# Designing a minibinder for a mixed surface on a universal stress protein

The target is a universal stress protein, or possibly one domain of it. The site poses a chemical problem: greasy side chains, charged groups of both signs and exposed strand backbone lie close together. A binder has to bury the first, pair with the second and hydrogen bond to the third, all with one small surface. Everything here, structures and outcomes alike, comes from a computer model's predictions, and no experiment has tested it.

Target sequence: MYQRILVPVDDSETSHRALDEAIKFAQDQRAKVRLISVVDLAQFSWGGTEFLDTADLQASLRDAGRKTLQEAQARLKALAVEAETQLVETWGGRVANLIVQEAASWQADIIVMGTHGWSGLDHLILGSVAEGVVRISDVPILMIRSRR

The starting design is a 94-residue minibinder. Its first residues and its fourth strand run along target strand backbone, and its first helix covers a neighboring nonpolar area.

Starting binder sequence: MRLRARLRIEVEEDEDGGRPYEAALTLLDDGTLALEVGFETPDGEPIVVIIFSKNLEVLIDILKRIGFHFYEFFQEDEESVEEFLERLKEEFER

Here is the predicted structure of the unmutated complex.
Amino acid sequence: MYQRILVPVDDSETSHRALDEAIKFAQDQRAKVRLISVVDLAQFSWGGTEFLDTADLQASLRDAGRKTLQEAQARLKALAVEAETQLVETWGGRVANLIVQEAASWQADIIVMGTHGWSGLDHLILGSVAEGVVRISDVPILMIRSRR
Amino acid sequence: MRLRARLRIEVEEDEDGGRPYEAALTLLDDGTLALEVGFETPDGEPIVVIIFSKNLEVLIDILKRIGFHFYEFFQEDEESVEEFLERLKEEFER
Repeated sequence: MYQRILVPVDDSETSHRALDEAIKFAQDQRAKVRLISVVDLAQFSWGGTEFLDTADLQASLRDAGRKTLQEAQARLKALAVEAETQLVETWGGRVANLIVQEAASWQADIIVMGTHGWSGLDHLILGSVAEGVVRISDVPILMIRSRR
Repeated sequence: MRLRARLRIEVEEDEDGGRPYEAALTLLDDGTLALEVGFETPDGEPIVVIIFSKNLEVLIDILKRIGFHFYEFFQEDEESVEEFLERLKEEFER
């Protein structure tokens, strides 16, 4: 049923938990996984008196994203799940839009991701990225969080 | 996110590990359904799984594939989870 799973990843605990569940789901479905990491390269736009080498900073951000993807891919390979990676660069774009655009362009049939949110009696609180994905995704979403 | 409806569902422990503590089914203001299941792993860690889709059958199918027989907890001789969710969704589209 589900053969193409998109998994946004970062270094957070909830992202690691989401990846654990994505692995189990991919094993059950014999699915292919695409891991993405979103890197915002517009974080440092300085109008102040300090000079910062933005090229070195941007390279550092890209390297961190690649490392995250490599570590996640290694986990999937160790458990015999085929995974490809994509570093998604943006200059101030909305992360939820980029996630959904990657899902559409890669023809994912489900997104698996983590959230820091929680639910109460009369509301469902998600992080801003997670809420954005829910509102604009054309495919189902499986979210995972620890209660802490 | 704004809710239109929410149903809390008490689920029973199973004997072999990972069990749901609590389940909730939510209809959001944009027509999206959210099926939330909280349980404790065999190691004692609580986790919450939330499935989002505009299609009820998709929610149930995903839940079945991740090892939860969620619809069995709604009792066999009563309204199915699918039937209840459809009625709820229709009432909130009024």

Each step below makes two substitutions in the current lead, which at first is this starting design.

1. Can the second strand reach the target with a longer side chain? This step puts valine in place of Ala24 and arginine in place of Thr26. Neither original residue has a consistent target contact. The result is about level with the starting design, which stays the current lead. Arg26 does hydrogen bond to the backbone of the target's Gly120 and lies against Leu124, but the binder's Met1 loses its backbone pairing with Leu124. The new contacts may simply be offset by the lost ones.

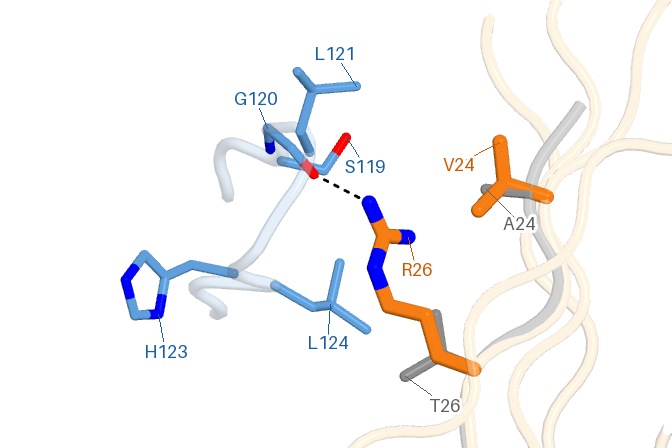
Arginine in place of the binder's Thr26, near target residues Ser119, Gly120 and Leu124; the old side chain is gray, the new one orange and the target's residues blue. Dashes in these pictures mark polar contacts in a single prediction; the text follows the consensus of the predictions, so the two can differ.

2. What does an acid do in the middle of the fourth strand? Here aspartate replaces Val48, which pairs through its backbone with the target's Arg145 and rests against it. Threonine also replaces Phe39, a third-strand residue without consistent target contact. The pair is a better predicted binder, and both substitutions are carried forward. Asp48 keeps the backbone pairing and adds salt bridges to Arg145 and Arg147. A negative charge beside two positive ones is a plausible reason, though the step does not separate it from the change at position 39.

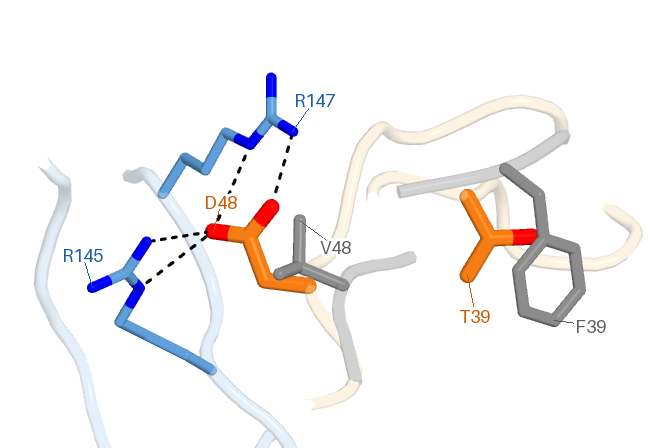
Aspartate in place of the binder's Val48, with target residues Arg145 and Arg147.

3. Would a larger aromatic group fill more of the surface? Tryptophan goes in place of Ile50, a fourth-strand residue that pairs with the backbone of Met143 and touches Arg145. Leucine goes in place of Ile62, a helix residue resting on Tyr2, Ile110 and Pro140. Predicted binding is weaker, and the current lead stands. Trp50 gains Thr115, Gly117, Trp118 and Leu126, while Leu62 trades Pro140 for Phe25. More contact is not rewarded here; the bulk of tryptophan may cost more than it brings, but leucine could share the blame.

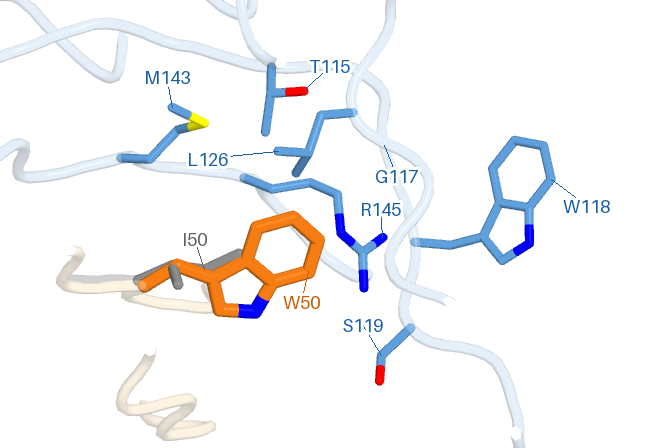
Tryptophan in place of the binder's Ile50, with target residues Trp118, Leu126 and Met143 among those drawn.

4. Can histidine stand in for an acid on the third strand? It replaces Glu36, which hydrogen bonds to Ser119 and lies against Leu124. Leucine again replaces Ile62, with its contacts to Tyr2, Ile110 and Pro140. This pair is a poorer predicted binder than the current lead, so neither change is kept. His36 turns to Trp118 and Leu121, and the backbone pairings of Met1 with Leu124 and Leu3 with Asp122 disappear. Losing the acid's negative charge may matter, but the two substitutions cannot be told apart.

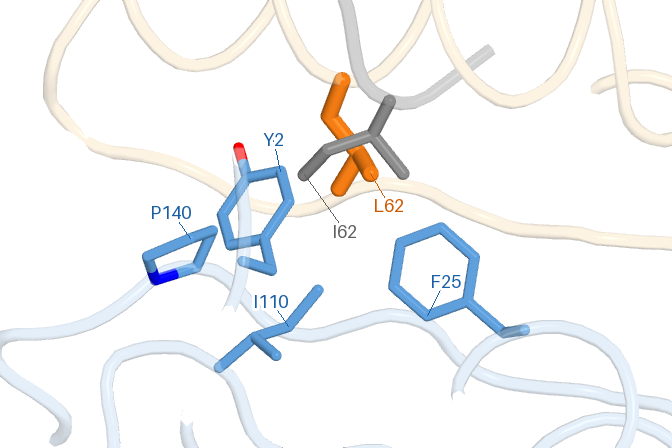
Leucine in place of the binder's Ile62, with target residues Tyr2, Phe25, Ile110 and Pro140.

5. Can residues that never meet the target change the outcome? Glutamine replaces Glu15, in a loop, and proline replaces Glu22, on the second strand. Neither glutamate has a consistent target contact. Predicted binding is stronger, and this version becomes the current lead. The new residues make no consistent contact either. Elsewhere, Leu3 now meets Leu124 and Arg6 hydrogen bonds to the backbone of Leu121. The contacts do not show how the substitutions would bring this about.

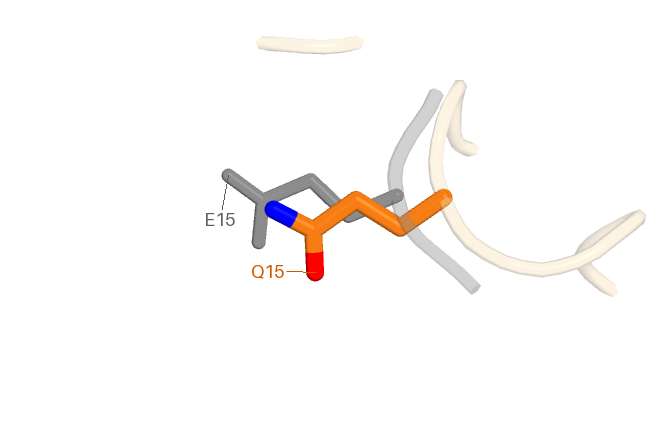
Glutamine in place of the binder's Glu15, with no target residue close enough to be drawn.

6. How does the site take two shorter acids? Aspartate replaces Glu36, which now bonds to Ser119, touches Leu124 and forms a salt bridge with Arg145. Aspartate also replaces Phe52, a fourth-strand residue set among Leu124, Val134, Ile141 and Met143 and paired with Ile141 through its backbone. The outcome is a far poorer predicted binder, and the current lead is unchanged. The model no longer places either residue reliably against the target, so there are no new contacts to read. A charge in the nonpolar pocket around position 52 is a likely cause, though not an isolated one.

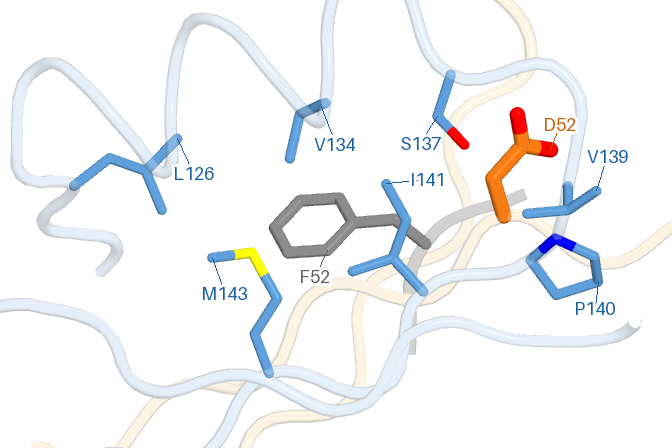
Aspartate in place of the binder's Phe52, with target residues Val134, Ile141 and Met143 among those drawn.

7. Does arginine at position 26 fare differently in the newer lead? It replaces Thr26, which only grazes Leu124, while leucine replaces Ile62, now resting on Tyr2 and Pro140. Together they make a poorer predicted binder, and both are dropped. Arg26 has only slight contact with Ser119, Gly120 and Leu124. Leu62 gives up Pro140 for Phe25 and Ile110. Arg6 also loses its bond to the backbone of Gly120. Leucine's different shape may suit the helix position less well, but this pair does not prove it.

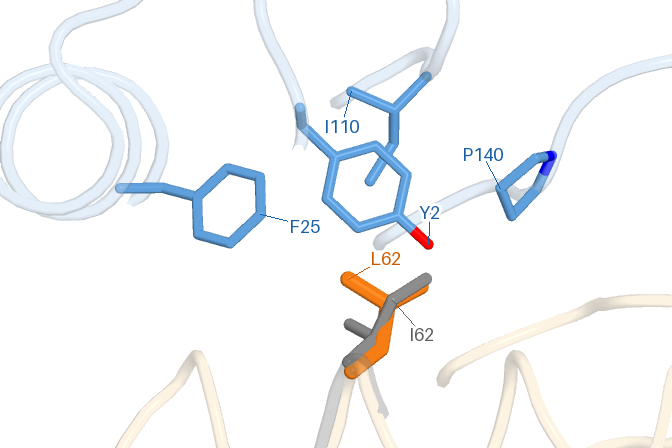
Leucine in place of the binder's Ile62, with target residues Tyr2, Phe25, Ile110 and Pro140.

8. Is there anything to gain by removing a repulsion? Lysine replaces Glu45, a fourth-strand residue whose negative charge sits near that of the target's Glu13. Isoleucine replaces Leu28, which lies against Leu124 from the second strand. The design comes out about even with the current lead, which is retained. Lys45 finds no consistent partner, and Ile28 only grazes Arg135. Relieving like charges without forming a new pair may be worth little.

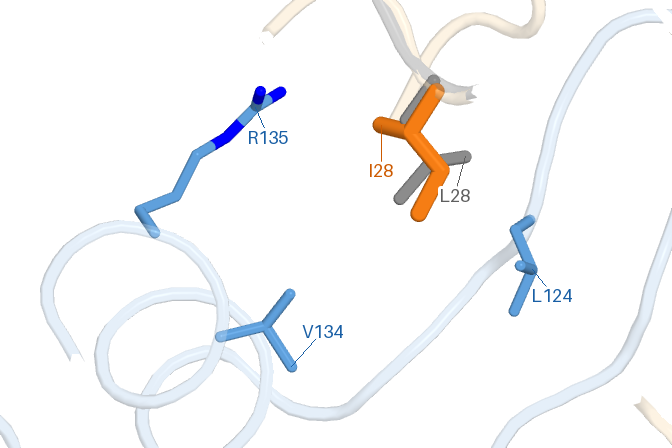
Isoleucine in place of the binder's Leu28, with target residues Leu124, Val134 and Arg135.

9. How much do close chemical relatives matter? Methionine replaces Leu3, a loop residue that pairs with the backbone of Asp122 and touches Asp122, His123 and Leu124. Lysine replaces Arg65, a helix residue that touches Tyr2 and Gln29 and hydrogen bonds to Gln29. There is little to choose between this version and the current lead, which stays. Met3 keeps all its contacts; Lys65 keeps the touching but not the hydrogen bond. Similar size, polarity and charge probably explain the tolerance.

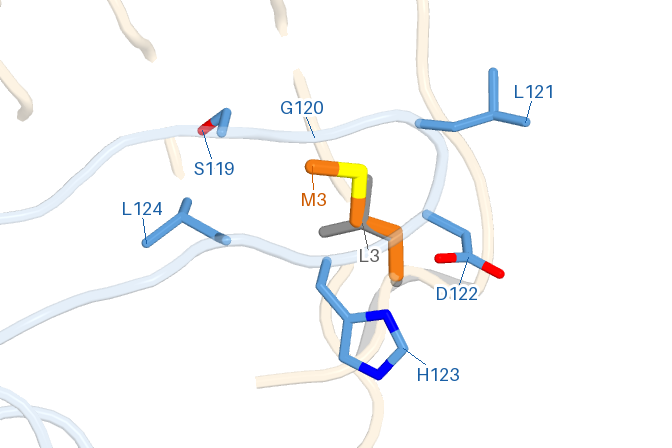
Methionine in place of the binder's Leu3, with target residues Asp122, His123 and Leu124 among those drawn.

10. Can the first residue be polar? Glutamine replaces Met1, which pairs with the backbone of Leu124 and lies against Glu131, Val134 and Arg135. Phenylalanine replaces Ile66, a helix residue touching Phe25 and Leu142. Predicted binding is weaker, and the current lead remains. Gln1 keeps the pairing but loses Val134 and Arg135; Phe66 exchanges Phe25 for Glu21. Polar glutamine may suit this partly nonpolar spot less well, yet the larger ring at 66 may contribute too.

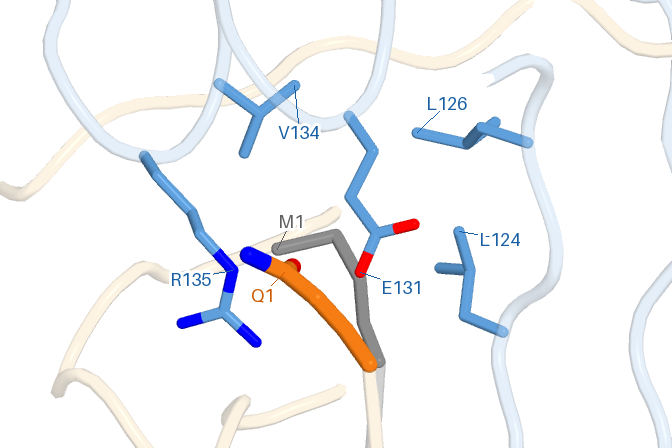
Glutamine in place of the binder's Met1, with target residues Leu124, Glu131, Val134 and Arg135 among those drawn.

11. What if the first strand loses its arginine? Proline replaces Arg6, whose side chain hydrogen bonds to the backbone of Gly120 and Leu121. Methionine replaces Leu3, with its contacts at Asp122, His123 and Leu124. This is a poorer predicted binder, and nothing is carried forward. Pro6 has no consistent contact, and the start of the chain shifts: Met3 now pairs with Leu124, and Met1 with Leu126. Since methionine at 3 was tolerated in another pairing, suspicion falls on proline, which cannot replace arginine's hydrogen bonds.

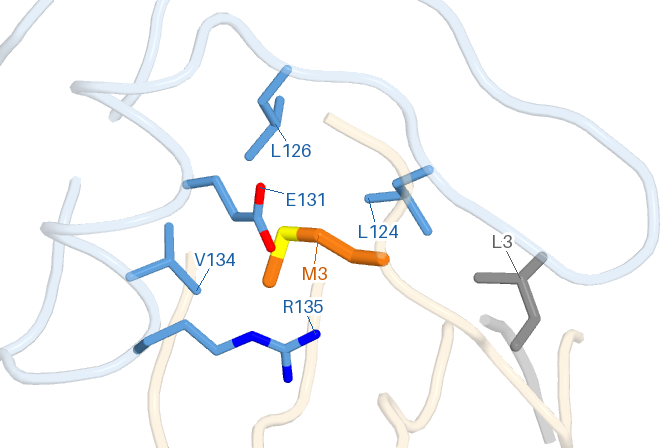
Methionine in place of the binder's Leu3, with target residues Leu124, Leu126, Glu131, Val134 and Arg135.

12. Could position 36 work as a greasy contact instead? Isoleucine replaces Glu36, with its links to Ser119, Leu124 and Arg145. Threonine replaces Ile51, a fourth-strand residue with only slight contact to Ile141 and Leu142. The pair falls behind the current lead as a predicted binder and is set aside. Ile36 touches Leu121 and Leu124 but cannot make the hydrogen bond or salt bridge, a plausible reason for the loss. Thr51 touches the target as lightly as before.

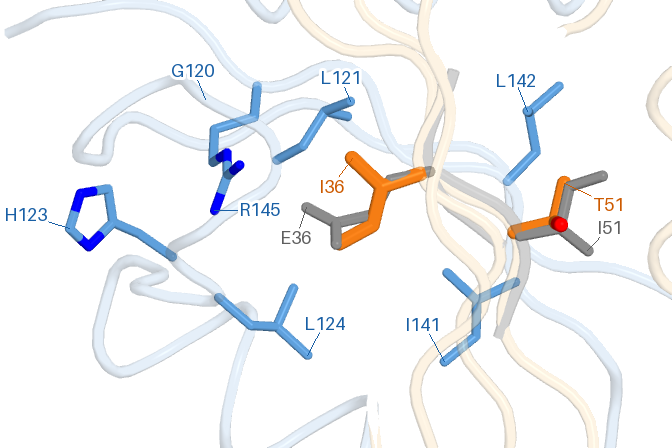
Isoleucine in place of the binder's Glu36 and threonine in place of Ile51, with target residues Leu121, Leu124, Ile141 and Arg145 among those drawn.

13. Is an uncharged polar residue acceptable in the nonpolar pocket? Glutamine replaces Phe52, which sits among Leu124, Val134, Ile141 and Met143, and valine replaces Glu36, partner of Ser119, Leu124 and Arg145. Predicted binding is much weaker, and the current lead holds. Gln52 keeps its backbone pairing with Ile141 and some contact there and with Val134, but loses Leu124 and Met143. Val36 touches only Leu121. Lost nonpolar burial and lost charge pairing may both count.

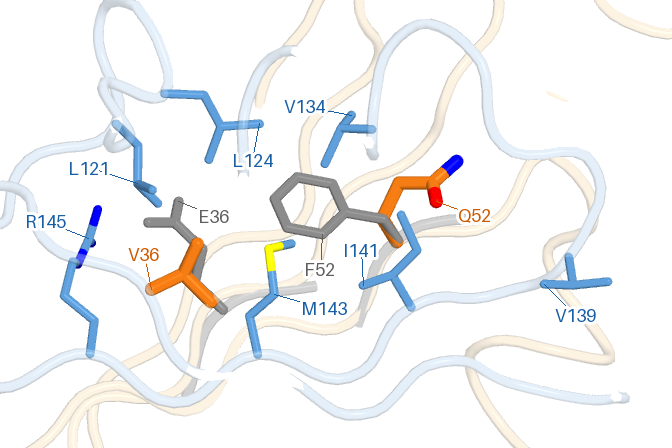
Glutamine in place of the binder's Phe52 and valine in place of Glu36, with target residues Leu124, Val134, Ile141 and Arg145 among those drawn.

14. Can extra hydrogen bonds make up for a lost greasy side chain? Asparagine replaces Leu3, which pairs with Asp122 and touches Asp122, His123 and Leu124. Phenylalanine replaces Ile66, with its contacts to Phe25 and Leu142. The result is a poorer predicted binder, leaving the current lead in place. Asn3 gains hydrogen bonds to the backbone of Gly120 and Leu121 but loses Leu124, while Arg6 loses its bonds to that same backbone. One set of bonds may merely replace another; Phe66, which again leaves Phe25 for Glu21, may also contribute.

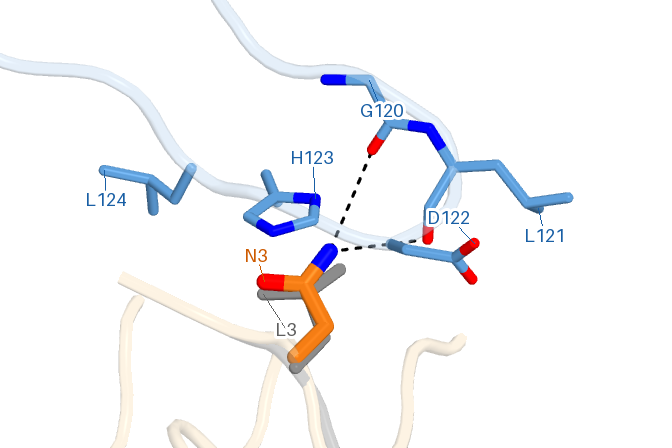
Asparagine in place of the binder's Leu3, with target residues Gly120, Leu121, Asp122, His123 and Leu124.

15. What happens when position 6 has no side chain at all? Glycine replaces Arg6, which hydrogen bonds to the backbone of Gly120 and Leu121. Methionine replaces Ile51, which has slight contact with Ile141 and Leu142. Again the pair is a poorer predicted binder, and the current lead is kept. Gly6 has no consistent contact, while Met51 touches the same two residues as lightly as before. The missing arginine bonds are the likelier reason, though not a proven one.

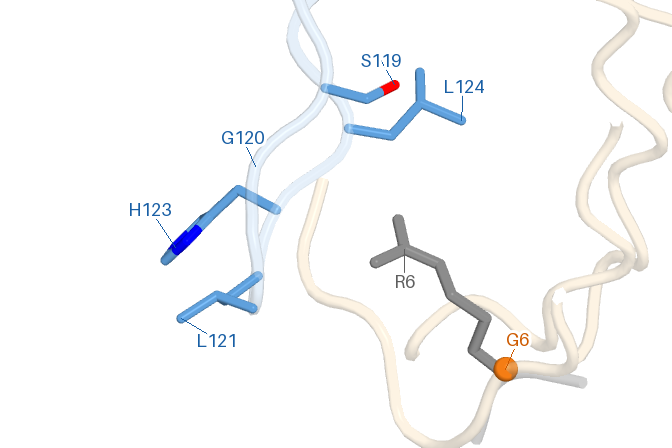
Glycine in place of the binder's Arg6, with target residues Gly120 and Leu121 among those drawn.

The best design overall is therefore the one from step 5. It carries Gln15, Pro22, Thr39 and Asp48, and is a far better predicted binder than the starting design.

Final binder sequence: MRLRARLRIEVEEDQDGGRPYPAALTLLDDGTLALEVGTETPDGEPIDVIIFSKNLEVLIDILKRIGFHFYEFFQEDEESVEEFLERLKEEFER

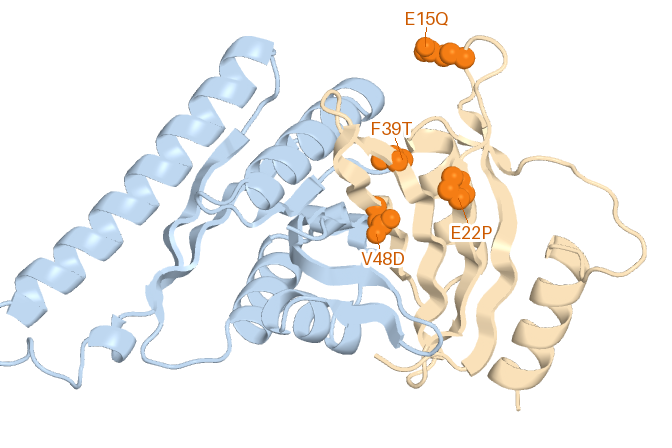
The whole final complex, with the target pale blue, the binder pale orange and the side chains that differ from the start shown as orange spheres.

What does this target want from a binder? The predictions favor a large nonpolar side chain at position 52, where phenylalanine sits among Leu124, Val134, Ile141 and Met143; the two polar replacements belong to the two heaviest losses. They favor acids facing the target's arginines: aspartate at 48, and glutamate at 36, where it also reaches Ser119. Every replacement tried at 36 was in a losing pair, though never alone. Arginine at 6 looks valuable for its bonds to the backbone of Gly120 and Leu121, as both proline and glycine there accompanied losses.

Around this core, nonpolar residues seem to suit positions 1 and 3, with methionine at 3 tolerated in one of two pairings. On the helix, a positive charge at 65 appears sufficient, while isoleucine at 62 and 66 is the safer choice. Isoleucine is also safer than tryptophan at 50. Each of these rests on paired substitutions, so they are leanings rather than rules. The things to avoid are polar groups in the pocket at 52, loss of the acid at 36, and added bulk or contact for its own sake. Finally, the gain at positions 15 and 22 is a reminder that residues away from the interface can matter, even when the contacts do not say why.